A leucine near the end of the target's last helix stood out in the binding site, with side chains from both of the binder's interface helices gathered around it. The target was a CoA-binding domain-containing protein from Pseudonocardiaceae, and the starting design was a 73-residue minibinder. All structures and binding effects described here were computed, and none was measured in an experiment.

Target sequence: MSDTATAERVLSEASTIAVVGLSRDPAKSAHSVPAAMQSAGFRVIPVHPSADVLLGERVYRSLADIPEHVDIVDVFRPSGEAAAVARDAAAIGATALWLQQGIISEEARTIAAEAGMDYVEDQCIAVVRALAGITR

Starting binder: GLEGYSRRELQQMARLVRFFAEQDRIQREAAARRRRDDDFDPGLSVPVMFAYWRKYFGDNPAAIALLRRALAA

Predicted starting complex, target first:
Amino acid sequence: MSDTATAERVLSEASTIAVVGLSRDPAKSAHSVPAAMQSAGFRVIPVHPSADVLLGERVYRSLADIPEHVDIVDVFRPSGEAAAVARDAAAIGATALWLQQGIISEEARTIAAEAGMDYVEDQCIAVVRALAGITR
Amino acid sequence: GLEGYSRRELQQMARLVRFFAEQDRIQREAAARRRRDDDFDPGLSVPVMFAYWRKYFGDNPAAIALLRRALAA
Repeated sequence: MSDTATAERVLSEASTIAVVGLSRDPAKSAHSVPAAMQSAGFRVIPVHPSADVLLGERVYRSLADIPEHVDIVDVFRPSGEAAAVARDAAAIGATALWLQQGIISEEARTIAAEAGMDYVEDQCIAVVRALAGITR
Repeated sequence: GLEGYSRRELQQMARLVRFFAEQDRIQREAAARRRRDDDFDPGLSVPVMFAYWRKYFGDNPAAIALLRRALAA
């Protein structure tokens, strides 16, 4: 299955997105992209080291703290941090790991494959949503 | 013009151009950057928007002009 087809399938099957690295700054894509996903009806769960509320949602310190199933772990962190996030996503049984544009990690890819997670890298989730017209 | 695109492609263009125009507007209208997060941002800048646009719709001048006009509004 092509990378584009995989990304569209993963997103079409998801409702709940945990966003690692959701930014406080509304001018940054790490804020406005998750906001666009939320506006489209997805359940966005922010993960951030210090913020308390983002996009009107309670913020968790780590993926492990999230008390519900996560379909997609969407990553807005540097490539060098992606493997650690992949391990955390695997540990909580997330369905898919999604690295935003410019974020590429062979180690994260391997971890996702070994854990049976779908894997997307170097692709903006909101672009895929817009192209496919997916809403919730 | 846009005669070479399928109906599905034209629908994709309409959805993506709306999304890009809104993201560009948000970026331009945002207040002074706050410094409470680290500075990492994968970026959905205008050059990145055109890179996605060319990836999905190619280098057709009318298609490029469509995005350019939407971002200029």

Each candidate was made from, and compared with, the parent sequence, meaning the best design up to that point.

## Candidate 1: F19Q/D37L

In binder helix 1, Phe19 lay against target Ala126, Val127 and Ala130. In the binder loop, Asp37 hydrogen-bonded to target Ser23 and His48 and formed a salt bridge with Arg24. The F19Q/D37L variant was predicted to bind far more weakly than the parent sequence. It could not be placed reliably on the target. Losing both nonpolar packing and a charge pair may have been responsible.

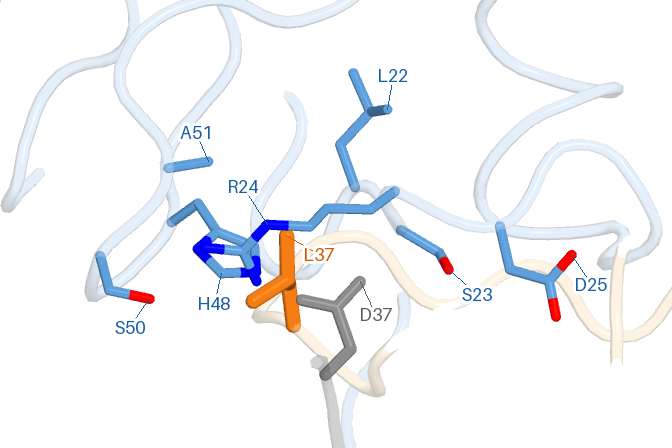
D37L is overlaid on the earlier pose near target Ser23, Arg24 and His48, with the old side chain gray, the new one orange and target residues blue. Each close-up shows one of several predicted models, with close polar atoms joined by dashes; the text goes by what most predictions agree on, which may be fewer bonds.

## Candidate 2: F19I/K55N

Binder Phe19 covered the target helix around Val127, and Lys55 in helix 2 hydrogen-bonded to target Gln123. F19I/K55N left the binder's modelled hold much looser. Ile19 only grazed target Arg129 and Ala130, and Asn55 found no lasting partner. Isoleucine probably lacked the ring's reach, though either replacement could have contributed.

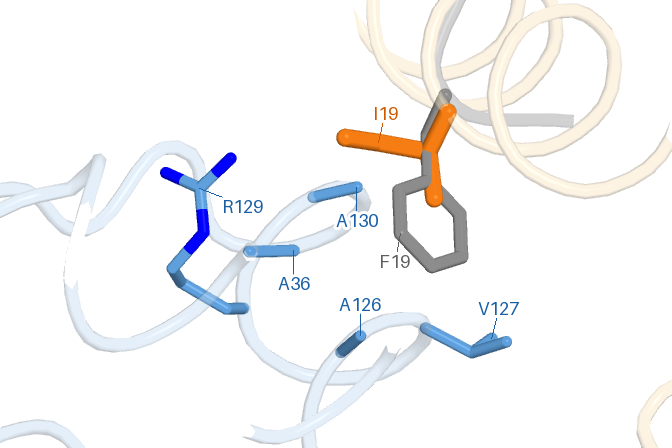
F19I is shown with target Ala36, Ala126, Val127, Arg129 and Ala130.

## Candidate 3: R15L

Arg15, in binder helix 1, hydrogen-bonded to the backbone of target Ala130 and Leu131 and rested on Ala130 and Gly133. With R15L, predicted affinity fell. Leu15 merely brushed those residues. Carbonyls at a helix's C-terminal end often lack partners, and arginine likely supplied hydrogen bonds that leucine could not.

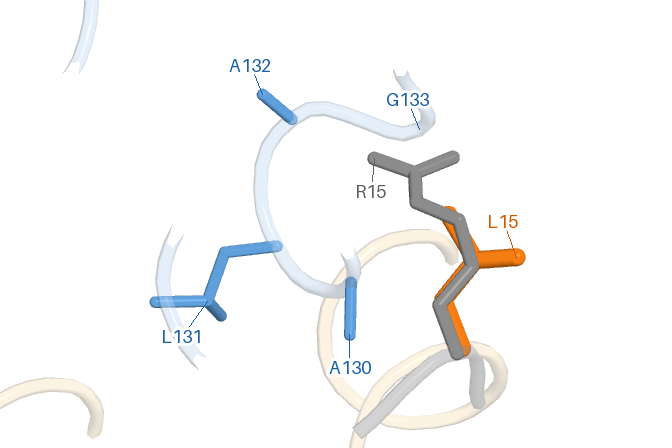
R15L is shown beside target Ala130 through Gly133.

## Candidate 4: R15Q/F20P

Binder Arg15 bonded to the end of the target helix, while Phe20 leaned on target Val127. Computed binding after R15Q/F20P was far worse than that of the parent sequence. No dependable bound arrangement emerged. Proline may have disrupted helix 1, compounding the loss of arginine's reach.

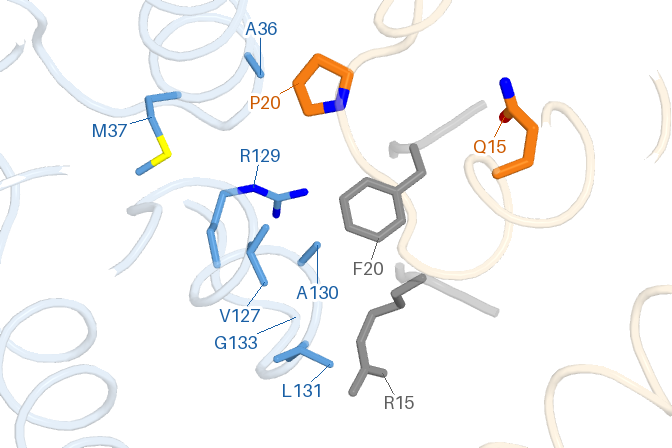
R15Q/F20P is overlaid on the earlier pose near target Val127, Ala130 and Leu131.

## Candidate 5: D24N/A32R

Neither Asp24 nor Ala32, both in binder helix 1, touched the target consistently. D24N/A32R was predicted to make the binder bind better, and it became the parent sequence. The new side chains also lacked stable target contacts. Elsewhere, binder Leu44 gained packing against target Cys124, and binder Pro42 lost it with target Gln100. These contacts did not clearly explain the gain.

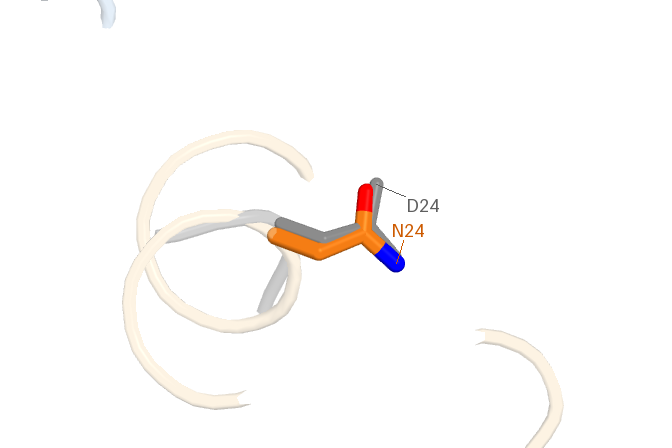
D24N is shown with no target residue near enough to draw.

## Candidate 6: D37S

In the new parent sequence, the binder's loop residue Asp37 no longer had a regular target partner. D37S was expected to leave the binder binding more tightly, and it was carried forward. Ser37 lightly touched target Lys28, while binder Phe40 lost contact with target Ile103. Shedding an unpaired charge may have helped, but the contacts offered little explanation.

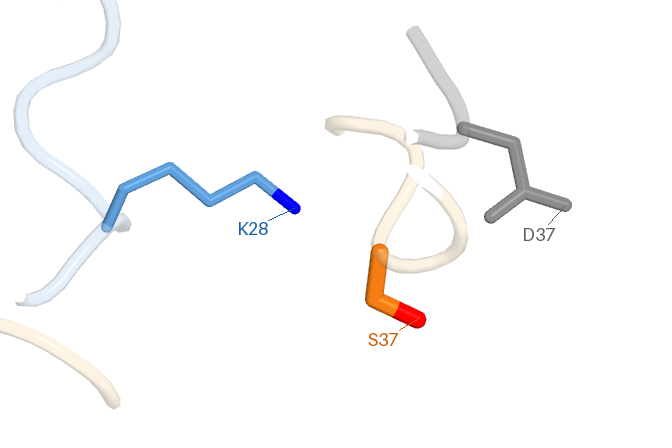
D37S is shown near target Lys28, with the old binder overlaid on the new pose.

## Candidate 7: L44R/Y56K

Leu44, in the binder loop, nestled against target Val33 and Cys124, and its backbone bonded to target Ser29. Binder Tyr56, in helix 2, lay on target Leu131. The L44R/Y56K variant showed much weaker predicted binding. Arg44 made no lasting contact, Lys56 scarcely reached Leu131, and hydrogen bonds to target Ala30, Gln101 and Cys124 disappeared. Charged side chains presumably suited these nonpolar patches poorly.

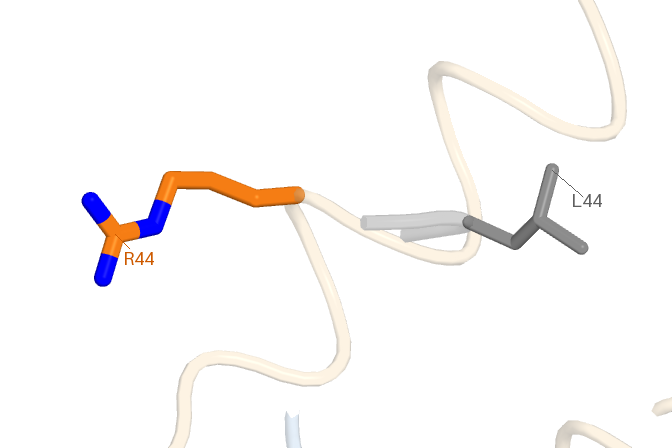
L44R is shown with the old binder overlaid on the new pose and no target residue close enough to draw.

## Candidate 8: D39E/L44K

In the binder loop, Asp39 had no stable target contact, while Leu44 met target Val33, Cys124 and Ser29. D39E/L44K loosened the computed hold on the target. Glu39 gained a hydrogen bond to target Ser23, but Lys44 kept only Cys124. As with arginine, losing leucine's fit against Val33 was a plausible cost, although position 44 was not changed alone.

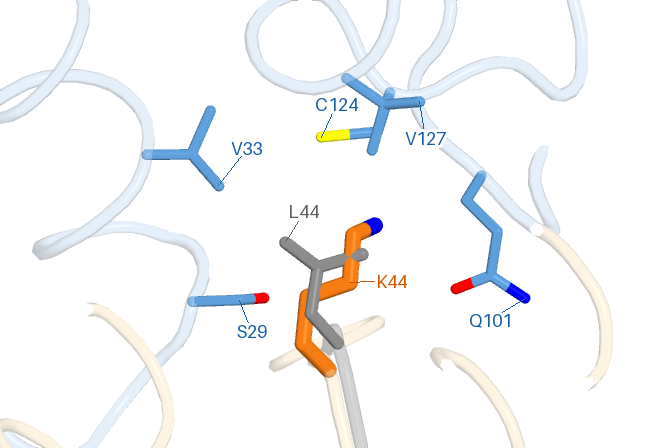
L44K is shown among target Ser29, Val33, Gln101, Cys124 and Val127.

## Candidate 9: R15F

Binder Arg15 still bonded to the backbone of target Ala130 and Leu131. When the binder was modified by R15F, its predicted affinity fell sharply. Phe15 only skimmed Ala130, and binder Phe19 lost its packing there. New backbone bonds from binder Arg8 and Gln12 to the same helix end apparently could not compensate. Like leucine, the ring offered no hydrogen-bond donor, and its bulk may have added to the cost.

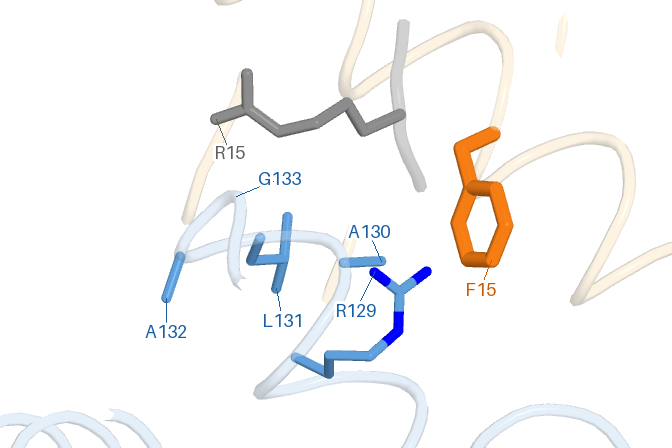
R15F is shown beside target Arg129 through Gly133.

## Candidate 10: Q23S

Gln23, in binder helix 1, touched and hydrogen-bonded to target Ser32. Modelled binding after Q23S was about on par with that of the parent sequence, which was retained. The serine hardly reached Ser32, while binder Asp41 and Gly43 gained bonds to target Ser29 and binder Leu44 lost its own. The glutamine's bond seemed either dispensable or offset by these shifts.

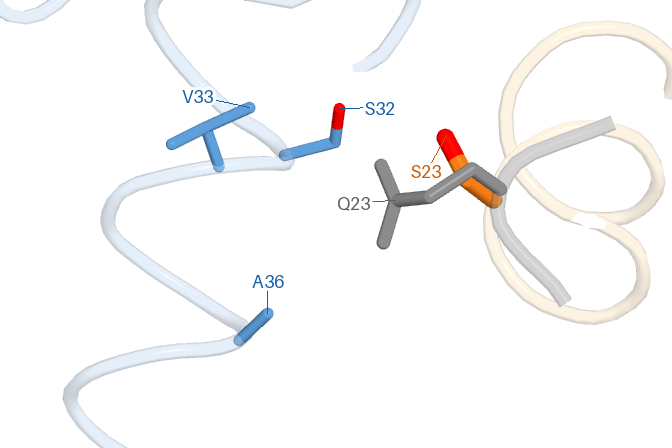
Q23S is shown with target Ser32, Val33 and Ala36.

## Candidate 11: Q12V/R15H

In binder helix 1, Gln12 rested on target Leu131, and Arg15 bonded to the backbone there. Q12V/R15H was predicted to make the binder bind far worse. Val12 kept the Leu131 contact, but His15 only grazed target Ala130, and binder Leu16 lost target Val127. Histidine was probably too short to substitute for arginine, though a cost from valine could not be excluded.

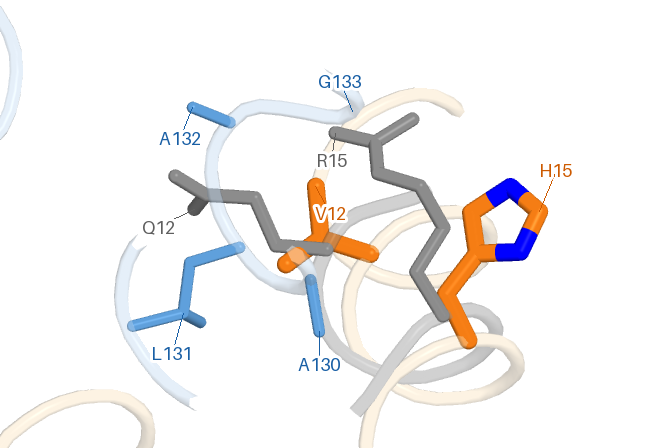
Q12V/R15H is shown near target Ala130 through Gly133.

## Candidate 12: Q12E

Binder Gln12 lay against target Leu131 without a hydrogen bond. Q12E was expected to leave the binder binding about as tightly, and it was not adopted. Glu12 preserved the contact, and binder Phe40 regained target Ile103. A side chain of similar shape apparently served, despite its charge.

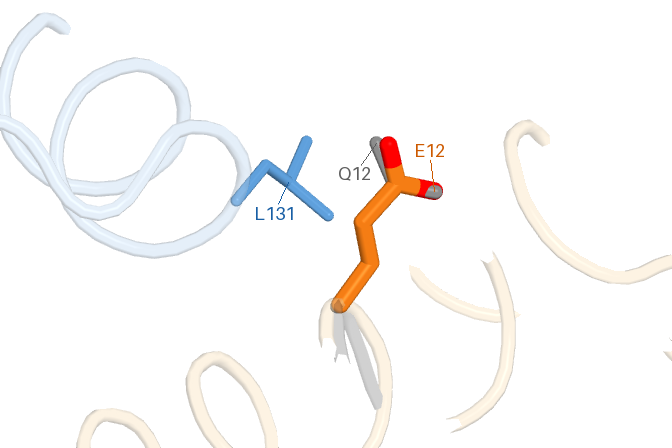
Q12E is shown next to target Leu131.

## Candidate 13: F20Y/Q27N

In binder helix 1, Phe20 sat on target Val127, and Gln27 brushed target Ala27 and Ser29. The F20Y/Q27N variant showed weaker computed binding. Tyr20 stayed on Val127 and Asn27 grazed Ala27, but binder Tyr52 lost its packing and hydrogen bond with target Cys124. The added hydroxyl may have disturbed that neighborhood, though its effect was not isolated.

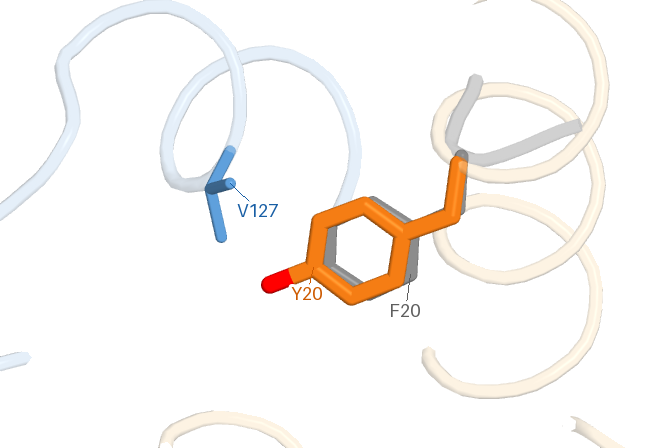
F20Y is shown against target Val127.

## Candidate 14: A30G/D41N

Binder Ala30, in helix 1, touched target Ala27. Binder Asp41, in the loop, lay against target Lys28 and Ser29 and bonded to the backbone of target Ser29 and Ala30. A30G/D41N tightened the predicted hold and became the parent sequence. Asn41 kept the backbone bonds and the Lys28 contact. Gly30 scarcely touched Ala27, which binder Ile26 now met. A closer helix fit or removal of a partly buried charge could have explained the gain.

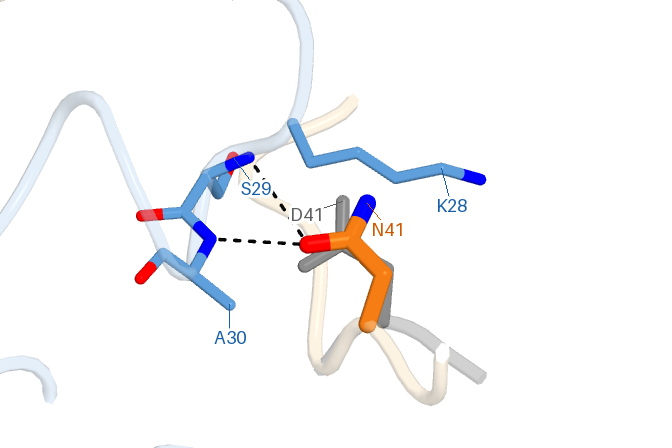
D41N is shown with target Lys28, Ser29 and Ala30.

## Candidate 15: F19V/P42I

Binder Phe19 covered target Ala36, Ala126, Val127 and Ala130. In the binder loop, Pro42 sat on target Phe76 and Ile103, with its backbone bonded to target Gln101. With F19V/P42I, modelled affinity fell. Val19 made only glancing contacts, and Ile42 met target Gly102 and Ile103 but lost Phe76 and Gln101. A smaller residue again seemed to underfill position 19, and losing proline may also have relaxed the loop.

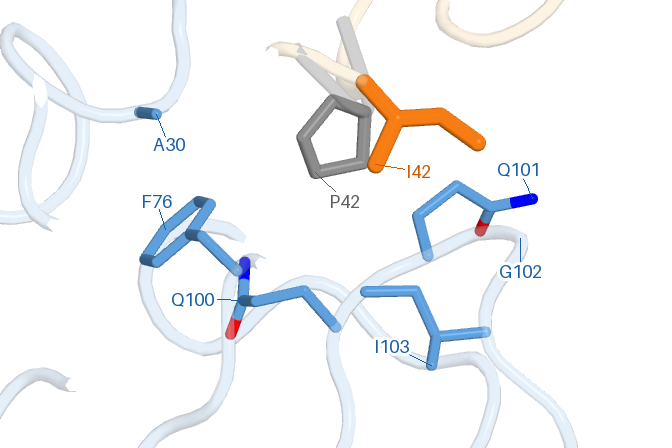
P42I is shown among target Phe76, Gln101, Gly102 and Ile103.

## Candidate 16: L16Y/F40N

Leu16, in binder helix 1, touched target Val127 and Leu131, while Phe40 in the binder loop lay across target Phe76, Arg77 and Pro78. Predicted binding after L16Y/F40N was far worse than that of the parent sequence. Tyr16 kept leucine's partners, but Asn40 had no lasting contact. The binder shifted, and its Arg15 lost target Ala130 and Gly133. Loss of the loop's aromatic anchor, crowding by tyrosine, or both may have displaced it.

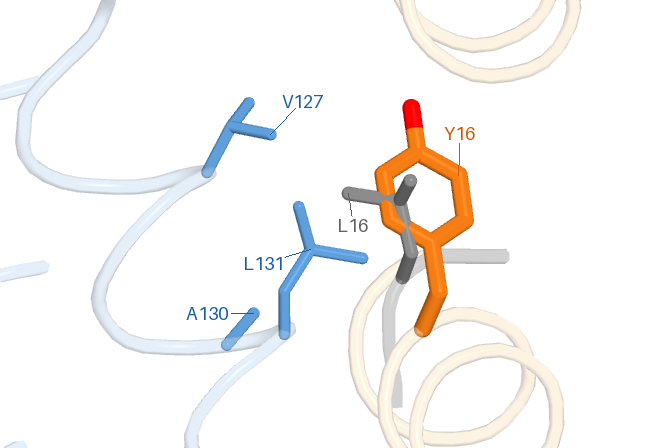
L16Y is shown with target Val127, Ala130 and Leu131.

## What the predictions favored

The best design was candidate 14, carrying D24N/A30G/A32R/D37S/D41N. It was predicted to bind far better than the start, with a confidently modelled interface.

Final binder: GLEGYSRRELQQMARLVRFFAEQNRIQREGARRRRRSDDFNPGLSVPVMFAYWRKYFGDNPAAIALLRRALAA

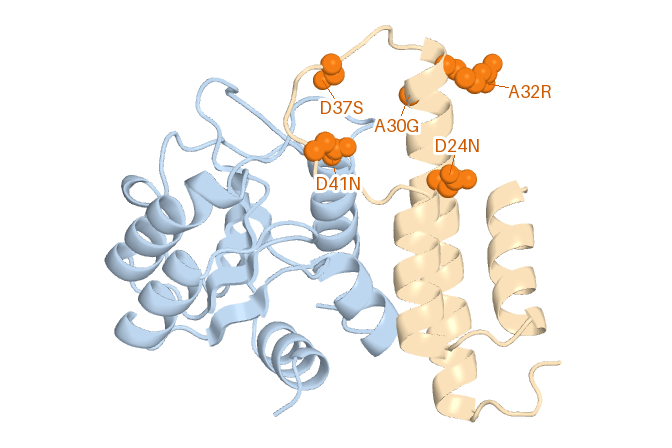
The final complex is shown with the target pale blue, the binder pale orange and the side chains that differ from the start as orange spheres.

At the target's last helix, the predictions favored arginine at binder position 15, bonding to the backbone of target Ala130 and Leu131. This preference had the most direct support, from single replacements. Beside it, binder Leu16, Phe19, Phe20, Tyr52, Tyr56 and Phe57 covered the nonpolar surface around target Val127 and Leu131.

In the binder loop, paired replacements pointed to an aromatic residue at 40 and proline at 42 against target Phe76, a neutral amide at 41 for the backbone of target Ser29 and Ala30, and leucine at 44 against target Val33 and Cys124. Binder positions 12 and 23 tolerated glutamate and serine, respectively. Every predicted gain removed an aspartate, which suggested, without proving, a benefit from less negative charge along that stretch.

The changes to avoid, on these predictions, were replacing binder Arg15 and, less certainly, shrinking Phe19 or Phe40, placing a positive charge at 44, or putting proline into helix 1.